# Mutating an antibody Fv against a metal-binding protein

The target was a metal-binding protein from Alphaproteobacteria, or possibly one domain of it: MPDDDQPLLHVCVTCKNAKLPAPGEDDPAHGRVLYERIAVKLQGDAEAPIAVEPIVCMANCEQGCSVAISAPGKWSYLLGHLTPDHADDLITYGAAFRASKKGTVFRSKRPASLYDAIVARFPGMLAKDEEPQT

The starting Fv, with heavy (HC) and light (LC) chains each numbered sequentially: VH: QVQLQESGPGLVKPSETLSLTCSVSGGSVSGVSLTWIRQPPGKGLEWVGYINDKRNTYYNPSLKSRITISVAPSKNHFSLELTSMTAADTAVYYCARSGDKGSRALLYWGQGTLVTVSS VL: DIVMTQSPVSLPVTPGEPASISCNSSQSDPRSKRNNLPDWYLQKPGQSPKLMIYLTSFRAFGVPDRFSGSGSGTDFTLKISRVEAEDVGVYYCMQVFRNLFTFGPGTRVDIK

Here is the predicted structure of the unmutated complex.
Amino acid sequence: MPDDDQPLLHVCVTCKNAKLPAPGEDDPAHGRVLYERIAVKLQGDAEAPIAVEPIVCMANCEQGCSVAISAPGKWSYLLGHLTPDHADDLITYGAAFRASKKGTVFRSKRPASLYDAIVARFPGMLAKDEEPQT
Amino acid sequence: QVQLQESGPGLVKPSETLSLTCSVSGGSVSGVSLTWIRQPPGKGLEWVGYINDKRNTYYNPSLKSRITISVAPSKNHFSLELTSMTAADTAVYYCARSGDKGSRALLYWGQGTLVTVSS
Amino acid sequence: DIVMTQSPVSLPVTPGEPASISCNSSQSDPRSKRNNLPDWYLQKPGQSPKLMIYLTSFRAFGVPDRFSGSGSGTDFTLKISRVEAEDVGVYYCMQVFRNLFTFGPGTRVDIK
């Protein structure tokens, strides 16, 4: 697989999952906890299948936690109803997304926890966001 | 609140082994990352090594053969041994601990202890 | 080994002005740099270092919102929107690569 096609996972850090206990006033949102768990697992890993970035809002916070995955030349997908415990499965899903030519990962090929997680997809009109730097 | 305190000798002879202990109170040594950092006088911070929540150890390659980091959960302590000390090892030694939420960031620090290598 | 650089080496500031500190890391594989997520520490004179920013952009508990972190790839920035006298000290970036921690050389911030 070309390494310059590494997918990017955006994690909404303000999202909450309504089925989990609400965070206290000084506690981070469920989406921030999810981001941090993924980020720690990927931090400094040269062989990571995906990259991860935080994002403040994807207009889906009430169906959280929300994550978007994208790569050049592939469909982009919005996932919802996630919890911090999905961190490992999202990395596994991201590897499958990377291996898929158009980004489609059929339900039977996803981790079981993500069977029904896809909320939406968007056309593969996206190109690479930036050129590789030398 | 989590507090860390280093203890051990302030003076070590060349070629001897440094042994430092970090005592943790207000929190646990279990389920977190535990780190040693040093700072030679007038210089920057240098990572020595850490032991993660699964008890795997990772050491600075420039010191690797000389380092042992271990945990004593029953006493809520963790330790550093650094063998074959030389004048270049004179530094303030800090212990540090991660937070409880899976980050490896060095959230809690001891006050530091100066170790001088002198004949 | 990763080589970390910071600029400037010394940054004299006037209280109330913004300040910006850069951290750059070497990488042999351009694609691995997308998951460089450095932390920032402040060591005030005579004190132990204190975590300010972790995972590039998150403030540690109790850190005022005048501190922010940003960047990607190999280039990262700590900004102070309005410097206060209590912000004096040495700022270190720190990066993890394959479970090895590397501190930058530090940037000294002083009041003019």

All structures and effects on binding are model predictions, plausible at best, and none was measured.

## 1. Candidate LC R31N/S32F/S57N/F97M

In CDR-L1, R31 lay against target D3 and S32 against target A46. S57 in CDR-L2 had no lasting contact, while F97 in CDR-L3 covered target G44 and A46. With all four mutated, the modelled interaction got weaker.

The pose shifted. LC N31 hydrogen-bonded to target Q6 and nearby backbone, and LC F32 met target A39, L42, Q43 and V52, but LC N57 and M97 made only glancing contact. HC R104 lost its bond to target V40, and LC R34 left target Q6 and A51, so the new contacts apparently cost more than they supplied.

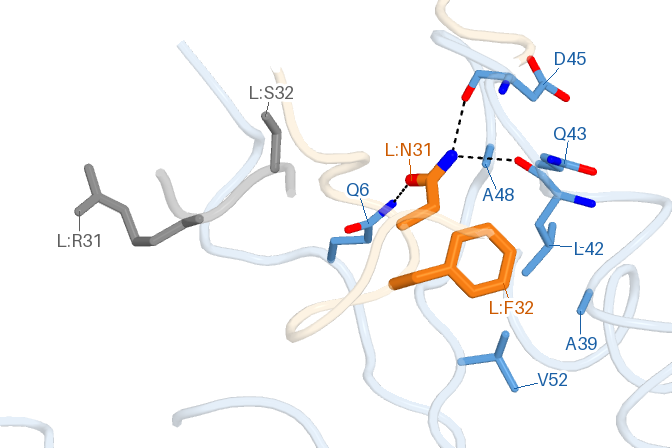
LC R31N/S32F near target Q6, L42 and V52, with the old binder laid onto the new pose (old side chains gray, new orange, target blue). The close-ups each come from a single predicted structure, whose polar contacts are dashed; the discussion ignores those that don't recur across predictions.

## 2. Candidate LC L37Y/Y54F

L37 in CDR-L1 rested on target A39 and bonded through its backbone to target Q43. Framework Y54 lay against target E36 and hydrogen-bonded to it and to target R32. The pair was predicted to impair binding.

LC Y37 added side-chain contact with target Q43 and a bond to the V52 backbone. LC F54 still touched target E36 but, lacking a hydroxyl, formed no hydrogen bonds, which was the likelier cause.

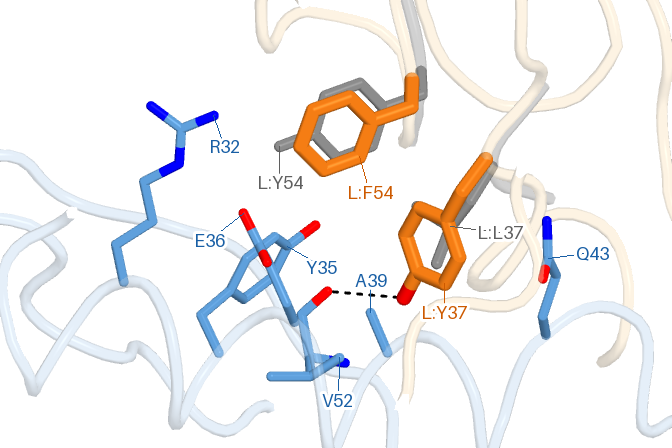
LC L37Y/Y54F with target R32, E36, A39, Q43 and V52.

## 3. Candidate HC G102D/R104H and LC R34N/L55A

In CDR-H3, G102 grazed target V40 and R104 bonded to its backbone. LC R34 bonded to the target Q6 backbone and lay against A51, while LC L55 covered target E36 and A39. This candidate scored far below the starting design.

No reliable complex emerged. Shortening three contacting side chains may have removed too much support, but their effects could not be separated.

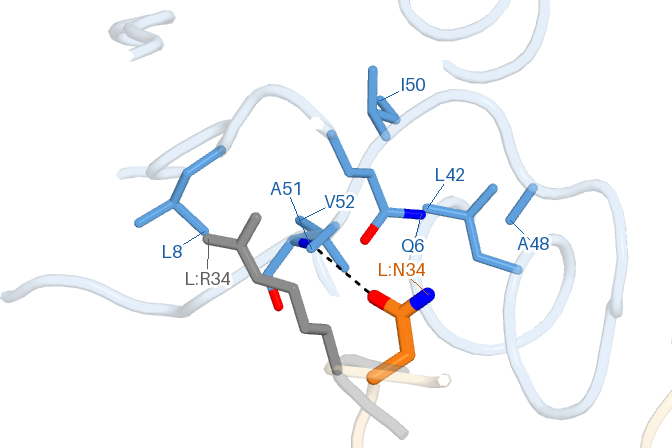
LC R34N with target Q6, L8 and A51.

## 4. Candidate HC K54S and LC K33I

Neither lysine, in CDR-H2 and CDR-L1 respectively, touched the target consistently. Replacing them was expected to enhance affinity, and this candidate became the running best.

The new residues made no steady contact either. LC R31 gained a backbone bond to target Q6, while LC S32 loosened from target A46 and LC N35 lost its backbone bond to target G44. CDR-L1 may have settled differently, but the contacts did not explain the gain.

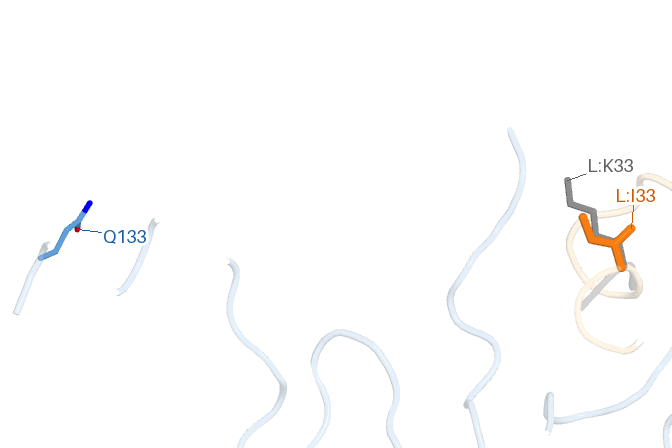
LC K33I with target Q133.

## 5. Candidate LC Y54S

This mutation replaced only the tyrosine that hydrogen-bonded to target R32 and E36. The resulting Fv was predicted to bind far worse than the running best and could not be placed with confidence.

Serine kept a hydroxyl but was presumably too short to reach those helix residues or lie against E36. Together with candidate 2, this suggested that both ring and hydroxyl mattered.

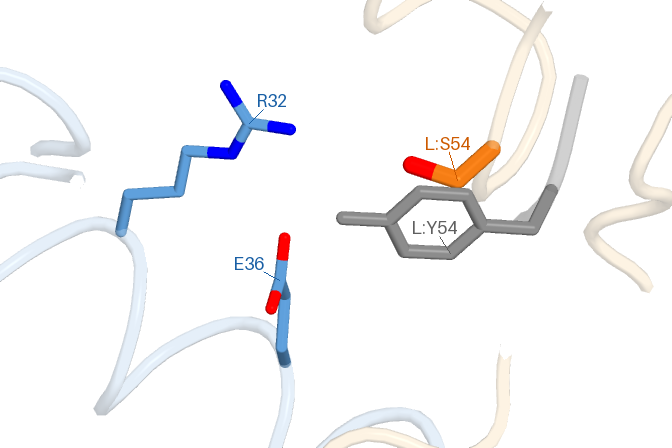
LC Y54S with target R32 and E36.

## 6. Candidate LC R34Y/N35Y/F58E/R98T

R34 held target Q6 and A51, and N35 nestled against target L42 and A51 while bonding to the I50 and V52 backbone. F58 lay on target R32 and Y35, and R98 contacted target G44 and A46. The modelled interaction got much weaker, leaving the binding mode uncertain.

A tyrosine may have been too bulky for the LC N35 site, and glutamate was probably a poor substitute for the LC F58 ring. Neither explanation was tested alone.

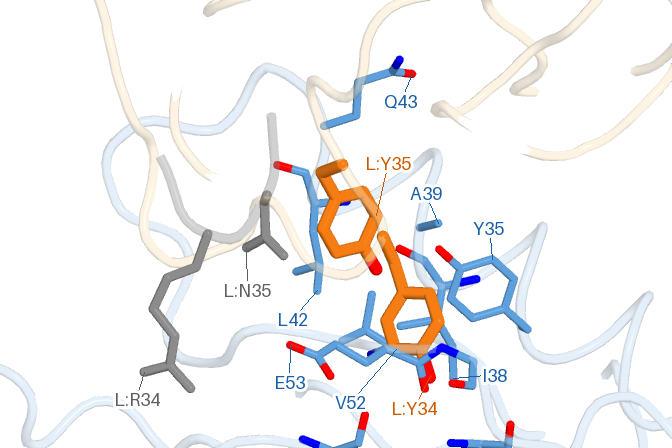
LC R34Y/N35Y laid onto the earlier pose, near target Y35, L42 and V52.

## 7. Candidate HC G102S and LC S32A/L55Q/F97L

HC G102 and LC S32 only brushed target V40 and A46, respectively. LC L55 covered target E36 and A39, and LC F97 leaned on target A46. These mutations were expected to reduce affinity sharply.

The model found no dependable arrangement. A polar glutamine over the methyl group of target A39 was one possible cause, and lost CDR-H3 flexibility another.

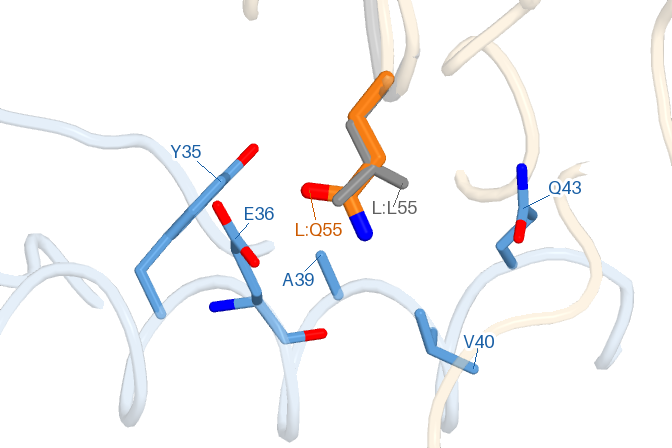
LC L55Q laid onto the earlier pose, near target E36, A39 and V40.

## 8. Candidate HC R104S and LC R34L/N35V/L37S

HC R104 now bonded to the backbone of target V40 and Q43. LC R34 and N35 bonded to backbone at target Q6, I50 and V52, and LC L37 rested on target A39. The candidate fell far below the running best, without a trustworthy pose.

Leucine and valine side chains cannot form hydrogen bonds, and serine is short, so several attachments probably failed together.

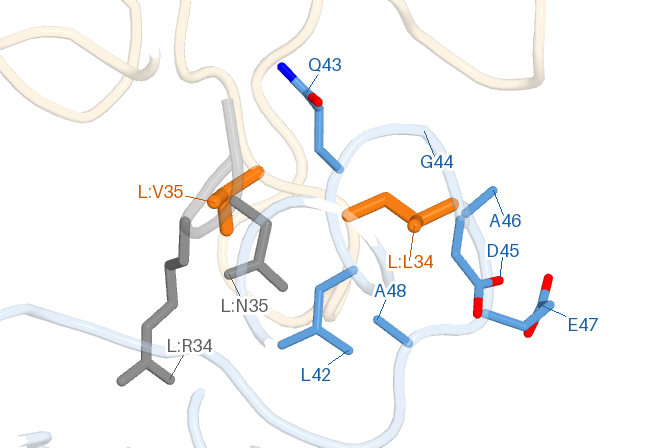
LC R34L/N35V laid onto the earlier pose, near target L42 through A48.

## 9. Candidate HC R104S and LC R34H/N35M/N99Y

The same backbone-bonding residues, HC R104 and LC R34 and N35, were mutated alongside LC N99, which skimmed target G44 from CDR-L3. Predicted binding was much worse, and the complex was again unresolved.

Although LC L37 was intact this time, histidine and methionine seemingly could not reproduce the reach of arginine and the amide bonding of asparagine. The other two mutations may also have contributed.

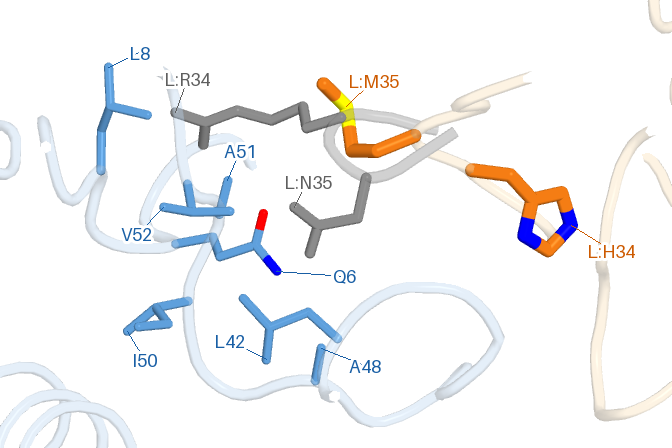
LC R34H/N35M laid onto the earlier pose, near target Q6, I50, A51 and V52.

## 10. Candidate HC R55G

R55 in CDR-H2 had no persistent target contact. Its removal left predicted binding essentially unchanged, and the mutation was not retained. Glycine made no contact either, consistent with a position outside the interface.

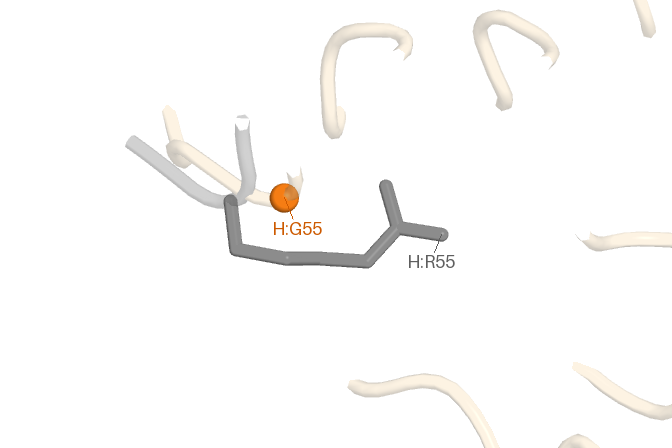
HC R55G, with no target residue close enough to draw.

## 11. Candidate HC R104L

Here the arginine bonding to the target V40 and Q43 backbone was mutated alone. The change was predicted to impair binding.

Leucine lay against target V40 without hydrogen bonding, and LC F97 lost contact with target A46. The carbonyls near the end of this target helix apparently suited a long hydrogen-bond donor better than a nonpolar neighbor.

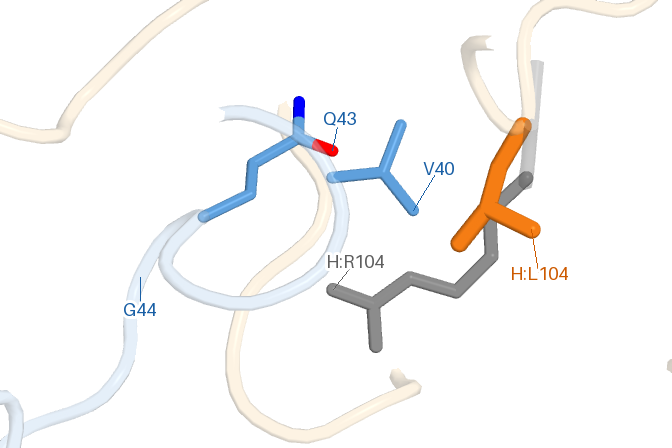
HC R104L with target V40, Q43 and G44.

## 12. Candidate HC K101V/G102F/R104Y and LC L37Y

HC K101 lightly touched target P28 and R37, HC G102 grazed target V40, and HC R104 bonded to the target V40 and Q43 backbone. LC L37 contacted target A39 and Q43. The modelled interaction became far weaker, with no credible placement.

LC Y37 had been accommodated in candidate 2, so suspicion fell on crowding in CDR-H3 and the loss of its arginine.

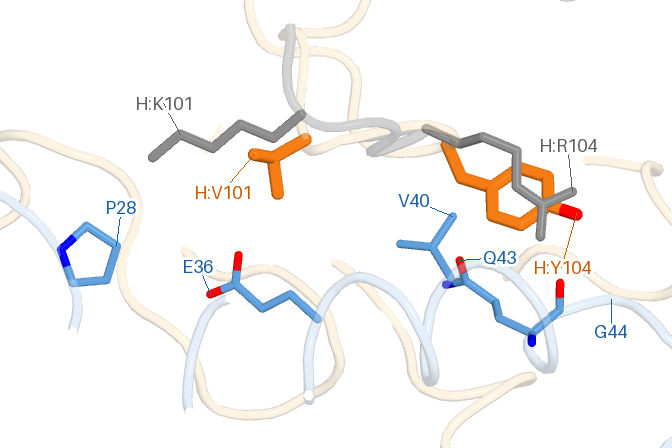
HC K101V/R104Y laid onto the earlier pose, near target P28, E36, V40 and Q43.

## 13. Candidate LC L37F

The leucine rested on target A39, with its backbone bonded to target Q43. Phenylalanine was predicted to improve binding and was carried into the running best.

The ring kept both interactions and extended over target Q43 and V52, while LC R34 gained a hydrogen bond to target Q6. The larger side chain probably filled the space between the target's helix and strand more completely.

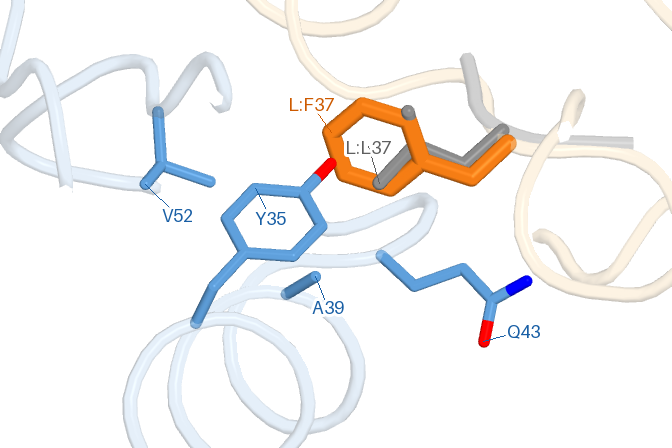
LC L37F with target Y35, A39, Q43 and V52.

## 14. Candidate LC F37L/A60D

F37 spanned target A39, Q43 and V52, whereas A60 in CDR-L2 had no steady partner. This candidate scored below the running best.

LC L37 reached target A39 and Q43 but not V52, and LC D60 made no lasting contact. Given candidate 13, losing the ring was the likely cause.

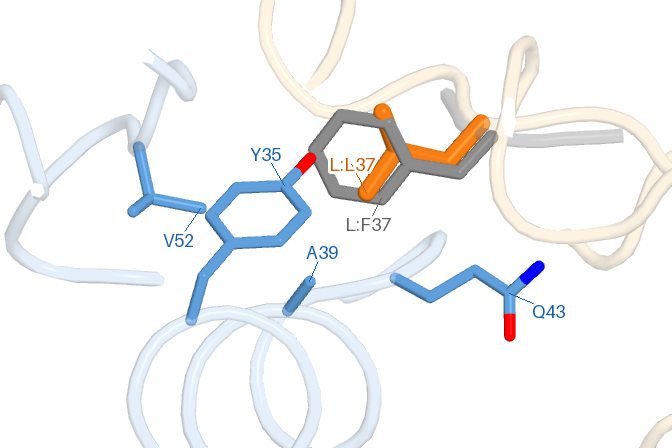
LC F37L with target Y35, A39, Q43 and V52.

## 15. Candidate HC R104I and LC D29Y/Y54P/V96T

HC R104 bonded to the target V40 backbone, and LC Y54 to target R32 and E36. LC D29 brushed target A46, and LC V96 lay against target Q43. The combination was expected to reduce affinity.

HC I104 and LC P54 touched target V40 and R32, respectively, without hydrogen bonds. LC T96 stayed on target Q43, and LC Y29 found no partner. LC I33 and F58 gained contacts, but LC F37 lost its backbone bond. The missing hydrogen bonds probably dominated, although the contacts did not explain why a pose survived here and not with LC Y54S.

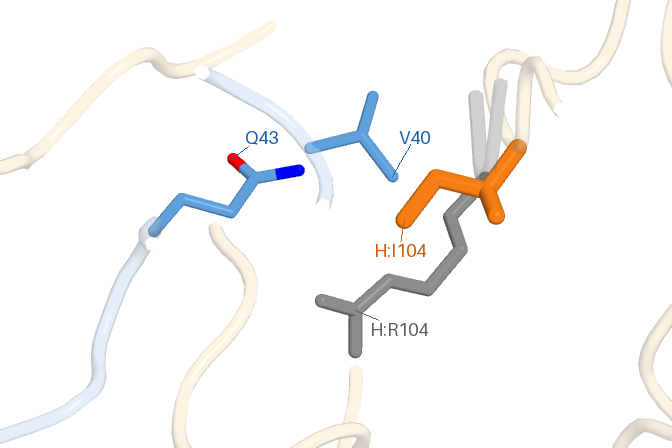
HC R104I with target V40 and Q43.

## 16. Candidate HC K101S/A105P and LC D29S/A60D

HC K101 and LC D29 had only marginal contact, with target P28 and A46 respectively, and HC A105 and LC A60 had no steady contact. The modelled interaction got stronger, making this the running best.

None of the new residues engaged the target steadily. Instead, HC S103 settled against target E36 and hydrogen-bonded to it, and LC R31 formed a salt bridge with target E47, while LC F37 lost its backbone bond to target Q43. Proline may have shaped CDR-H3, and removing LC D29 may have eased the approach to an acidic loop, but no mutation could be credited individually.

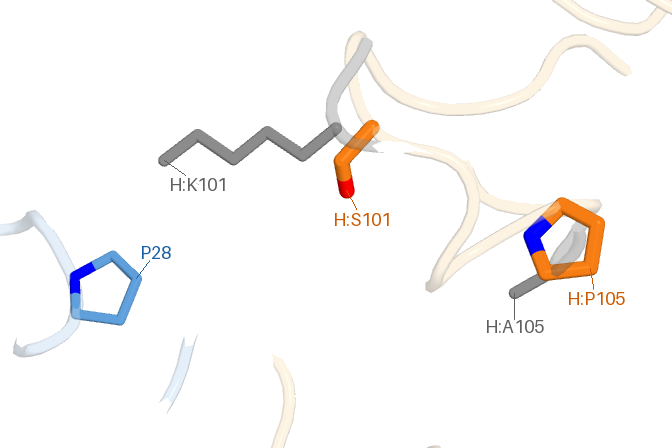
HC K101S/A105P with target P28.

## The resulting design and the target's preferences

The overall best was candidate 16, carrying HC K54S/K101S/A105P and LC D29S/K33I/L37F/A60D: VH: QVQLQESGPGLVKPSETLSLTCSVSGGSVSGVSLTWIRQPPGKGLEWVGYINDSRNTYYNPSLKSRITISVAPSKNHFSLELTSMTAADTAVYYCARSGDSGSRPLLYWGQGTLVTVSS VL: DIVMTQSPVSLPVTPGEPASISCNSSQSSPRSIRNNFPDWYLQKPGQSPKLMIYLTSFRDFGVPDRFSGSGSGTDFTLKISRVEAEDVGVYYCMQVFRNLFTFGPGTRVDIK

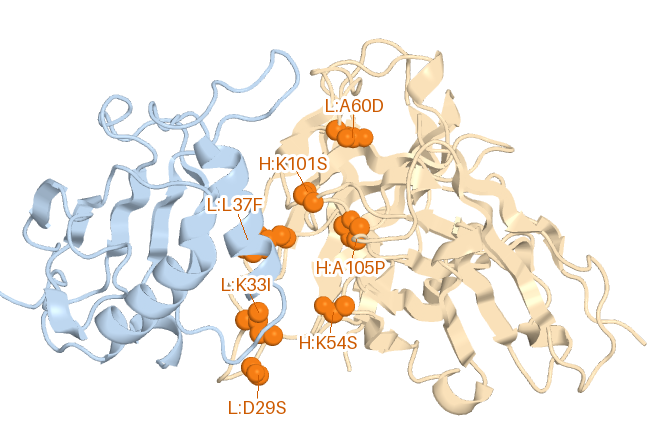
The final complex, with the target pale blue, the binder pale orange and side chains differing from the start as orange spheres.

It was predicted to bind far better than the starting design, through a confidently modelled interface carried mostly by the LC.

Along the target helix, the predictions favored hydrogen-bonding side chains at R32 and E36, supplied by LC Y54 and, at E36, HC S103. Nonpolar side chains surrounded them: LC F58 on target R32 and Y35, LC L55 on target E36 and A39, and LC V96 on target Q43. At LC 37, phenylalanine was preferred to leucine, probably because it also reached target V52.

At the adjoining loops and strand, the predictions favored keeping LC R34 and N35 as partners for the target Q6, I50 and V52 backbone, although neither was mutated alone. LC I33 and F97 gave nonpolar cover to the target loop around G44, and LC R31 offered positive charge to target E47. Arginine was also preferred to leucine at HC 104, though it was not among the final contacts.

The predictions argued against shrinking LC Y54, trading hydrogen-bond donors for nonpolar side chains, and replacing several contacting residues at once. They favored keeping that core while enlarging LC 37 and varying nearby loop positions with little direct contact.